Mutations in a nanobody against a PilZ domain-containing protein

Target, a PilZ domain-containing protein from Zetaproteobacteria: MSSERRSNGRRALEFPSGSKLSIYSNGHPVNILKVQDISPFGIGLQLDRRLDNGCRISLSYQRGTTAIEVHGTVVWSSVTAAGSDNESAAFRVGIYLQEDQSALNVTLFNAITAG

Starting binder, a 126-residue nanobody (VHH): QVQLVESGGGLVQAGGSLRLSCAVSGRTSSIEDMGWFRQAPGKEREFVAGIDWSDGTTYVADSAKGRFTISRDNAKNSVYLQMDSLKPEDTALYYCAATDYPFSDFGRHSKFYQYWGQGTQVTVSS

The two are predicted to dock like this:
Amino acid sequence: MSSERRSNGRRALEFPSGSKLSIYSNGHPVNILKVQDISPFGIGLQLDRRLDNGCRISLSYQRGTTAIEVHGTVVWSSVTAAGSDNESAAFRVGIYLQEDQSALNVTLFNAITAG
Amino acid sequence: QVQLVESGGGLVQAGGSLRLSCAVSGRTSSIEDMGWFRQAPGKEREFVAGIDWSDGTTYVADSAKGRFTISRDNAKNSVYLQMDSLKPEDTALYYCAATDYPFSDFGRHSKFYQYWGQGTQVTVSS
Repeated sequence: MSSERRSNGRRALEFPSGSKLSIYSNGHPVNILKVQDISPFGIGLQLDRRLDNGCRISLSYQRGTTAIEVHGTVVWSSVTAAGSDNESAAFRVGIYLQEDQSALNVTLFNAITAG
Repeated sequence: QVQLVESGGGLVQAGGSLRLSCAVSGRTSSIEDMGWFRQAPGKEREFVAGIDWSDGTTYVADSAKGRFTISRDNAKNSVYLQMDSLKPEDTALYYCAATDYPFSDFGRHSKFYQYWGQGTQVTVSS
């Protein structure tokens, strides 16, 4: 099933059952509040703290015996003020995944969107 | 393959208007989002306006809000950028772009678009 489009864009992407996605900056974890979008080229995230443009990151995905690590760079960032009673301020980032790992990038995309 | 061909650029006086067209052909059924980008000499390619292919929702960069409008004609497989109240700083090569992946926040960056046209020059004189 295709994921909900941006016309319904208040809903987060739903991860496959039993999966975990983690993001690291300089070896330190950063909390992912929401995964906005994913493609074979990049991922859009909402984080609990700021990452600046140009910041290098790693993404670690695990589900069962599947483990995928990819690397990328923040190419876009913004701060979103709290928009509703149930939302806190969020730091949104667009991450471009390194081109030299394209097979892993596609594998990550397929793993996350298969569920 | 998706093919994009821009037209409608030219020389115009400040305060004037232009309408850019992007003819879309080839394997278009997979397209999820389209947009217009521009690049002035020595600058990075920047987002101007975008449209969600499925529901028609549009997005316009802050520098163009109130002046530029993006639209689509499904019957003609075309996307348009109506540019009003043009300023010299709007001078740039304008590109039509498309992608098979829906976008939200990060879809405003050129790195996330798969298909590109050749560009059409817009020059705004004072």

The site lay mainly on the target's strands, and the starting binder reached it through CDR3. Binder Y101 rested against target S39, P40, F41 and F109, while binder F112 covered target G42, V75, G94, I95 and Y96. Binder S104 hydrogen-bonded to target D37, and binder D105 formed a salt bridge with target R92.

Residues are numbered sequentially along each chain, not by an antibody scheme, and all mutations were in the binder. The structures and binding effects described here were computed, not measured.

Mutant 1. Incorporating S29->N was predicted to leave affinity about the same. Neither serine nor asparagine held a lasting contact with the target from this CDR1 position, consistent with the lack of effect. The starting design remained the current lead.

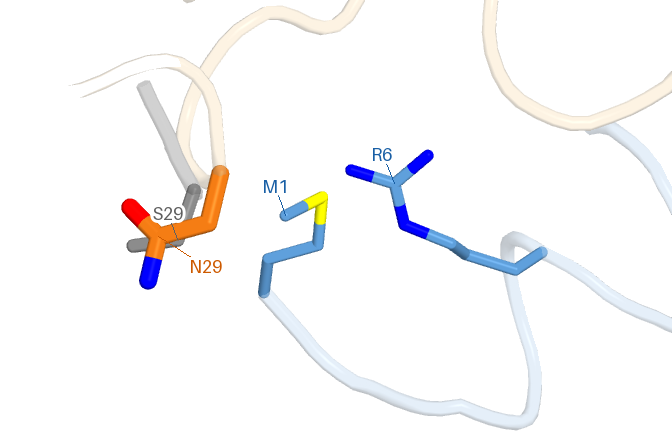
S29->N is shown with the old side chain in gray, the new one in orange, and target M1 and R6 in blue. Only one of the repeated predictions is pictured each time, with dashes for its possible hydrogen bonds; a bond that most other predictions lack is treated as absent in the text.

Mutant 2. P102->E rendered the binder less potent than the current lead in predicted binding. The CDR3 proline had only grazed target D37, and the glutamate mutant could not be placed reliably. Lost loop rigidity or an added negative charge near that aspartate may have been responsible. The mutation was dropped.

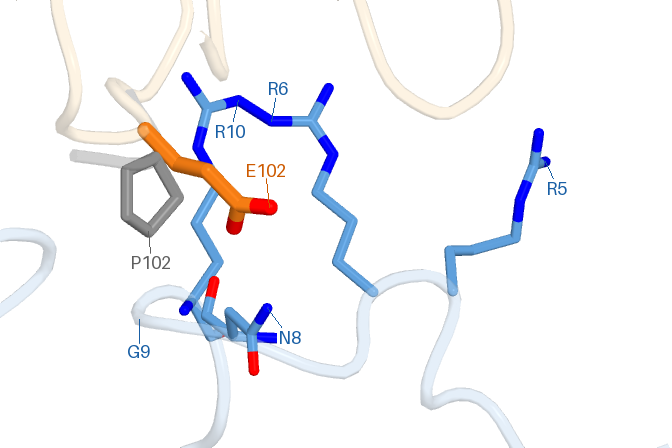
P102->E is shown with target R5, R6, N8, G9 and R10.

Mutant 3. The F106->N variant showed improved predicted binding. Phenylalanine had lain against target D37, I43, G44 and G94. Asparagine instead contacted target D37 and W76, with a backbone hydrogen bond to the former and a hydrogen bond to the latter, suggesting that a small polar amide suited this spot. The pose also shifted: binder D33 gained a salt bridge with target R10, binder F103 met target D37, and binder H109 left target V75. This mutant became the current lead.

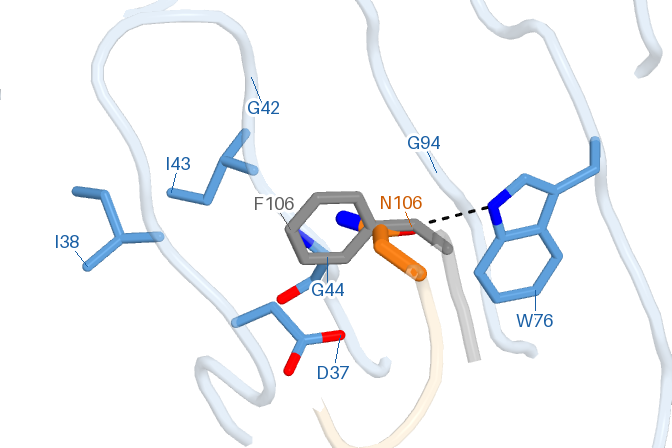
F106->N is shown with target D37, I43, G44, W76 and G94 among the surrounding residues.

Mutant 4. The computed effect of F103->L with S104->V on binding, judged against the current lead, was a large reduction. Binder F103 had touched target D37 and made a backbone hydrogen bond to target R10, while binder S104 made one to D37. No dependable pose emerged for the mutant. Branched aliphatic side chains may have disturbed this stretch of CDR3, but neither mutation could be blamed alone, and both were discarded.

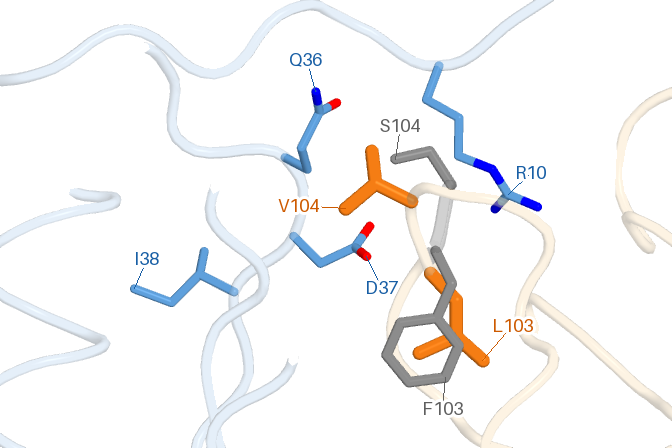
F103->L and S104->V are overlaid on the earlier pose, with target R10, Q36, D37 and I38.

Mutant 5. Incorporating P102->E, this time alongside binder N106, was predicted to reduce affinity sharply. Proline now rested on target R10, and the mutant's placement was again uncertain. Although glutamate can pair with arginine, any such attraction apparently failed to make up for losing proline. The current lead was kept.

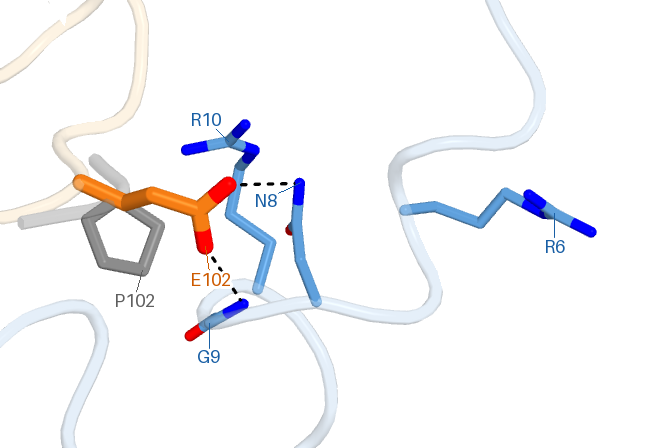
P102->E is shown with target R6, N8, G9 and R10.

Mutant 6. S104->H left the binder about as potent as the current lead in modelled binding. Histidine preserved the backbone hydrogen bond to target D37 and added packing against target R10 and Q36, while binder F103 lost its contact with D37. The gain and loss may have cancelled. Serine was retained.

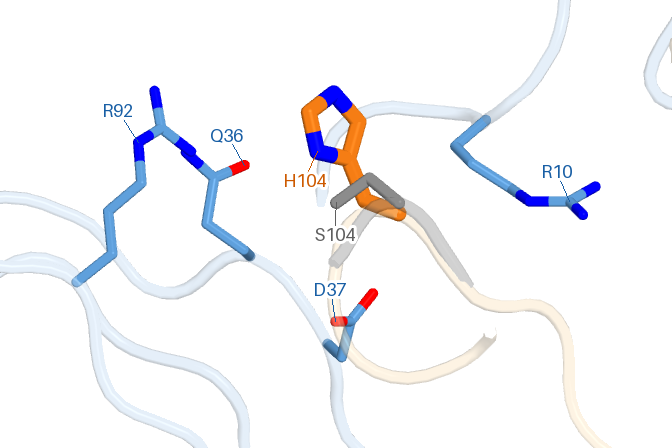
S104->H is shown with target R10, Q36, D37 and R92.

Mutant 7. The Y101->Q variant showed greatly reduced predicted binding. Tyrosine had spanned target S39, the loop residues P40 and F41, and the helix residue F109. With glutamine, the binder had no well-defined position. A flexible amide was probably a poor substitute for a broad ring on this largely nonpolar patch, and tyrosine stayed.

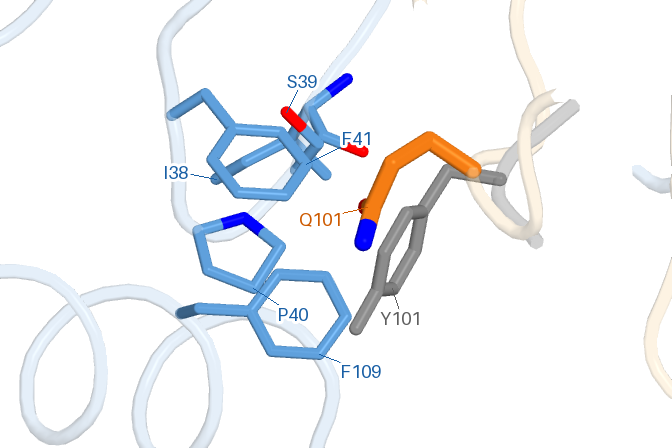
Y101->Q is overlaid on the earlier pose, with target I38, S39, P40, F41 and F109.

Mutant 8. The predicted effect of D105->N on binding was a large reduction from the current lead. Aspartate had contacted target Q36 and W76, made a backbone hydrogen bond to target D37 and paired with target R92. The mutant gave no trustworthy pose. Because asparagine is similar in size but neutral, loss of the salt bridge was the likeliest cause. The mutation was rejected.

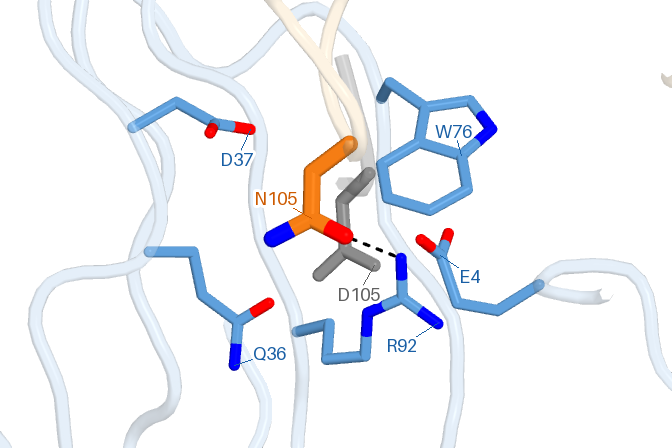
D105->N is shown with target E4, Q36, D37, W76 and R92.

Mutant 9. Incorporating P102->I was predicted to weaken affinity severely. Proline had leaned on target R10, whereas the isoleucine mutant could not be positioned with confidence. Both a charged and a hydrophobic replacement had now fared badly, suggesting that proline's constraint on the CDR3 backbone mattered. Proline was kept.

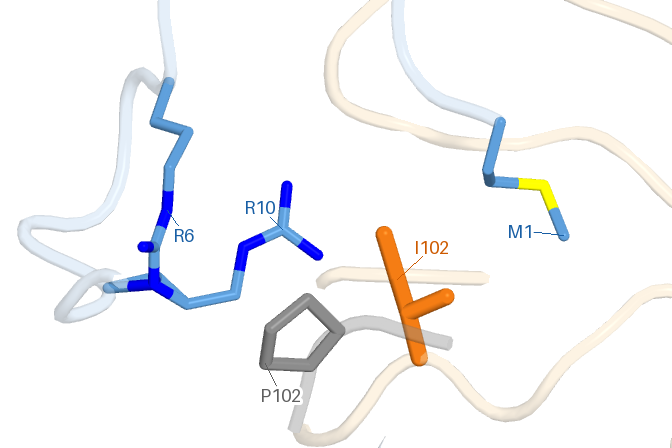
P102->I is shown with target M1, R6 and R10.

Mutant 10. F103->M rendered the binder more potent than the current lead in predicted binding. The backbone hydrogen bond from this position moved from target R10 to R6, and packing against target D37 disappeared. Binder K111 also lost contact with target V75. Flexible methionine may have let the loop settle more comfortably, although the contacts alone did not explain the gain. This mutant, carrying M103 and N106, became the current lead.

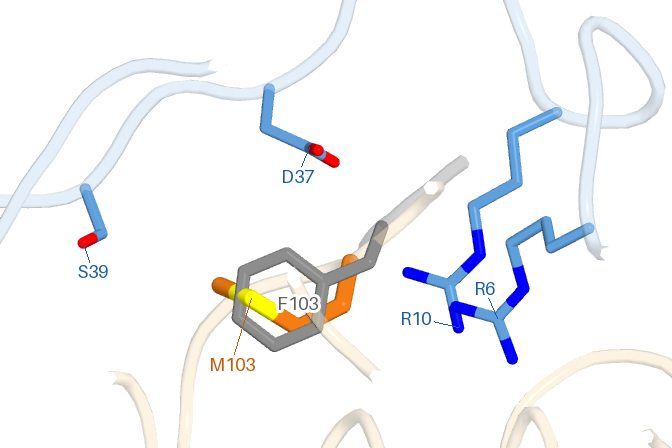
F103->M is shown with target R6, R10, D37 and S39.

Mutant 11. The F112->T variant showed much weaker computed binding. Phenylalanine had covered target G42, V75, G94, I95 and Y96, and no reliable pose was found without it. Glycines leave room for a ring to lie close against a sheet, and threonine was probably too small and polar to fill that space. The current lead stood.

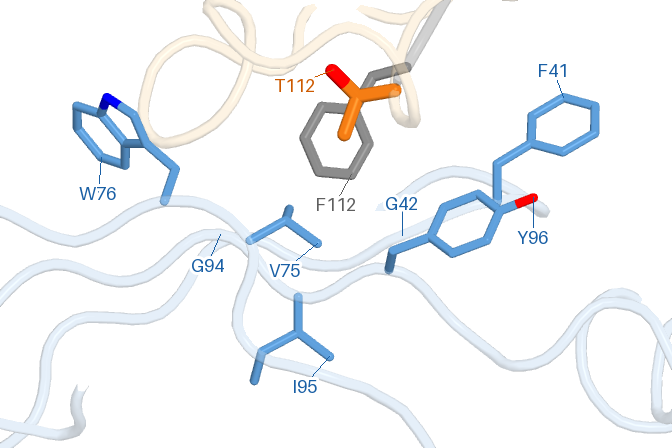
F112->T is shown with target G42, V75, G94, I95, Y96 and their neighbors.

Mutant 12. The modelled effect of H109->G on binding, relative to the current lead, was a large reduction. Binder H109 had rested against target W76, while the glycine mutant's placement was unresolved. Removing the ring may have both cost that packing and loosened CDR3. Histidine was retained.

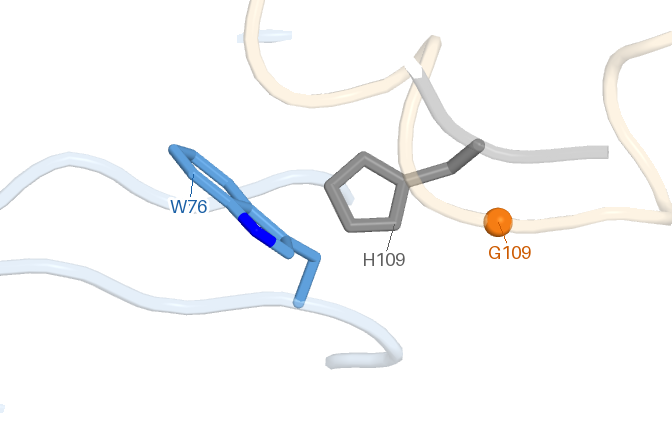
H109->G is shown with target W76.

Mutant 13. Incorporating K111->L was predicted to make little difference to affinity. Lysine had contacted target Y96, and leucine reached both Y96 and target V75. Either side chain could apparently offer an aliphatic surface to the tyrosine, and the extra contact brought no clear benefit. The mutation was not carried forward.

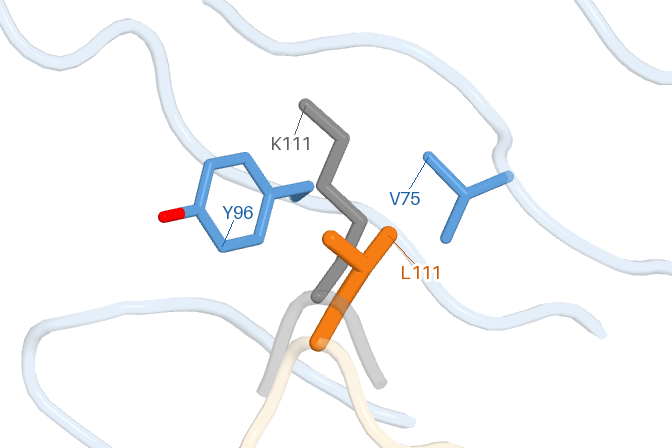
K111->L is shown with target V75 and Y96.

Mutant 14. M103->W made the binder far less potent than the current lead in predicted binding. Tryptophan gave up the backbone hydrogen bond to target R6 and spread over target D37, I38, S39, F41 and G42. Binder S104 gained a hydrogen bond to target D37, and binder N106 and K111 gained packing against target W76 and V75, respectively. These added contacts did not account for the decline, though the bulky indole may have strained the loop. Methionine stayed.

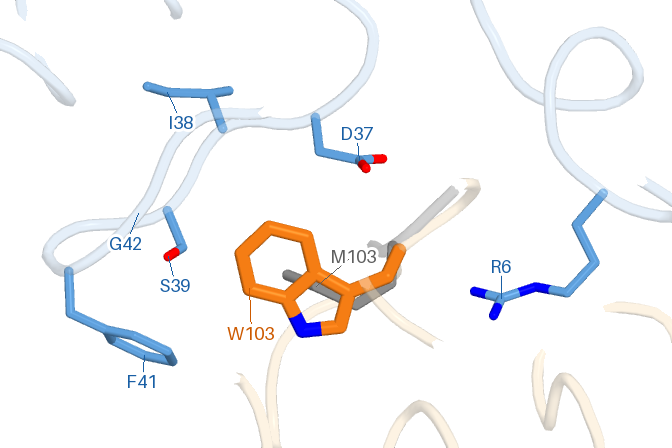
M103->W is shown with target R6, D37, I38, S39, F41 and G42.

Mutant 15. The variant combining S29->N and S104->T showed greatly reduced predicted binding. Binder position 29 still had no stable target contact. Threonine kept the backbone hydrogen bond to target D37 and also packed against it, but the pose shifted. Binder H109 reached target V75, while binder D105 lost its salt bridge with target R92, its backbone hydrogen bond to D37 and its packing against target W76. That disruption plausibly caused the decline, and the pair was dropped.

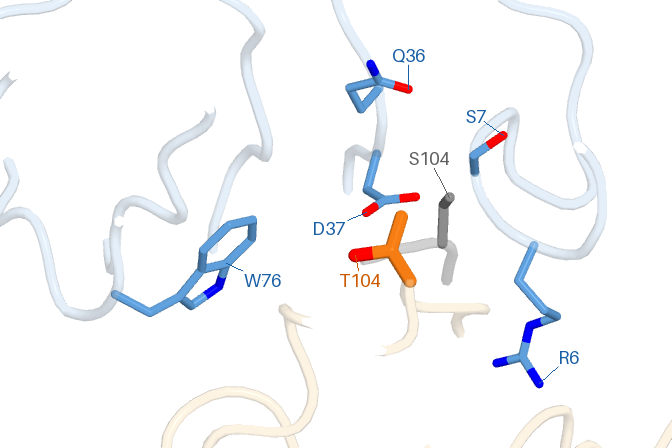
S104->T is shown with target R6, S7, Q36, D37 and W76.

Mutant 16. The predicted effect of S29->N with G107->R on binding, judged against the current lead, was an improvement. Neither position engaged the target steadily before or after. The only new feature was a close approach of like charges, binder D105 and target D37, so the contacts offered no explanation. Replacing glycine may have stiffened CDR3, but G107->R was never tried alone. Both mutations entered the current lead.

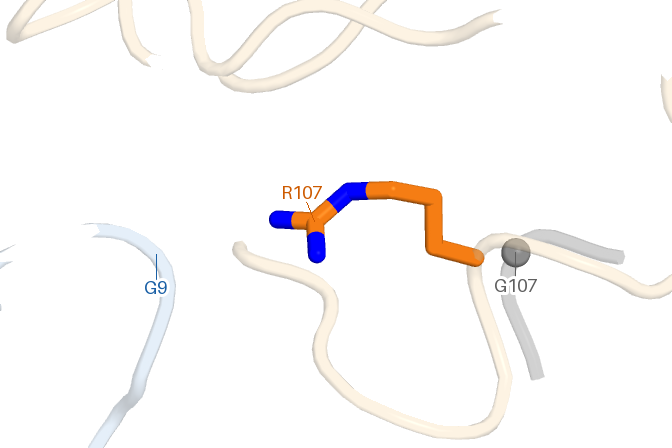
G107->R is shown with target G9.

Mutant 17. Incorporating E32->Y with S104->T was predicted to reduce affinity. In CDR1, glutamate had made no lasting target contact, and tyrosine only brushed target R10. Threonine kept the backbone hydrogen bond to target D37 and added hydrogen bonds to D37 and the backbone of target Q36. These contacts left the decline unexplained, and it could not be assigned to either mutation. Neither was kept.

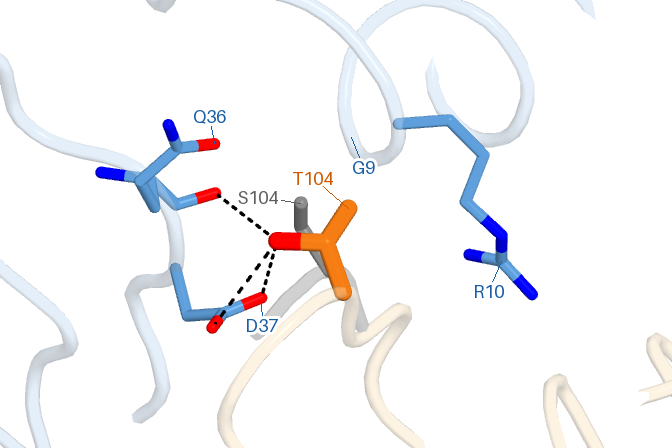
S104->T is shown with target G9, R10, Q36 and D37.

Mutant 16 was the best design overall, carrying S29->N, F103->M, F106->N and G107->R. Its predicted binding was far better than that of the starting design, and its interface was modelled with moderate confidence.

Final sequence: QVQLVESGGGLVQAGGSLRLSCAVSGRTNSIEDMGWFRQAPGKEREFVAGIDWSDGTTYVADSAKGRFTISRDNAKNSVYLQMDSLKPEDTALYYCAATDYPMSDNRRHSKFYQYWGQGTQVTVSS

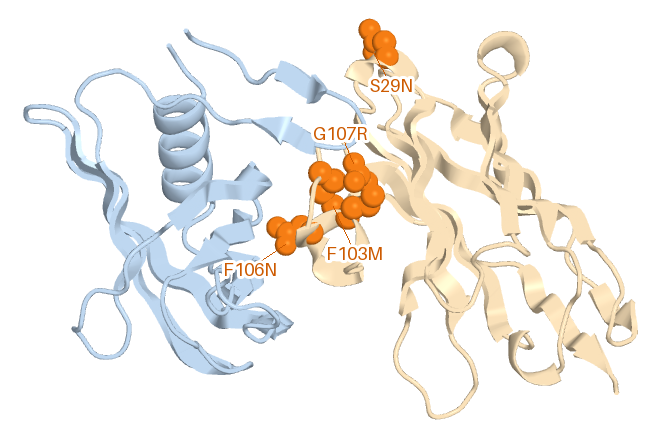
The final complex is shown with the target in pale blue, the binder in pale orange, and side chains that differ from the start as orange spheres.

For this target, the predictions favored a CDR3 with aromatic anchors on either side of a polar center. Binder Y101 covered the target patch around P40, F41 and F109, and binder F112 lay on the target strands around G42, V75 and G94. Between them, the predictions favored a negative charge at binder 105 for target R92, a small amide at binder 106 for target W76, and backbone hydrogen bonds from binder 104 to 106 to target D37. They also favored proline at binder 102 and the ring of binder H109 against target W76. At the edges, binder D52 and S54 engaged target R6, binder T57 met target G9, and binder Q114 met target F41, although none of these was varied.

Binder position 103 did best with flexible methionine, while histidine at 104 and leucine at 111 were tolerated. The predictions disfavored smaller polar replacements for the aromatic anchors, neutralizing binder D105, replacing P102, glycine at 109 and tryptophan at 103. Beta-branched residues at binder 104 also looked risky, though they were tried only alongside other mutations. Added contacts alone were a poor guide to predicted affinity.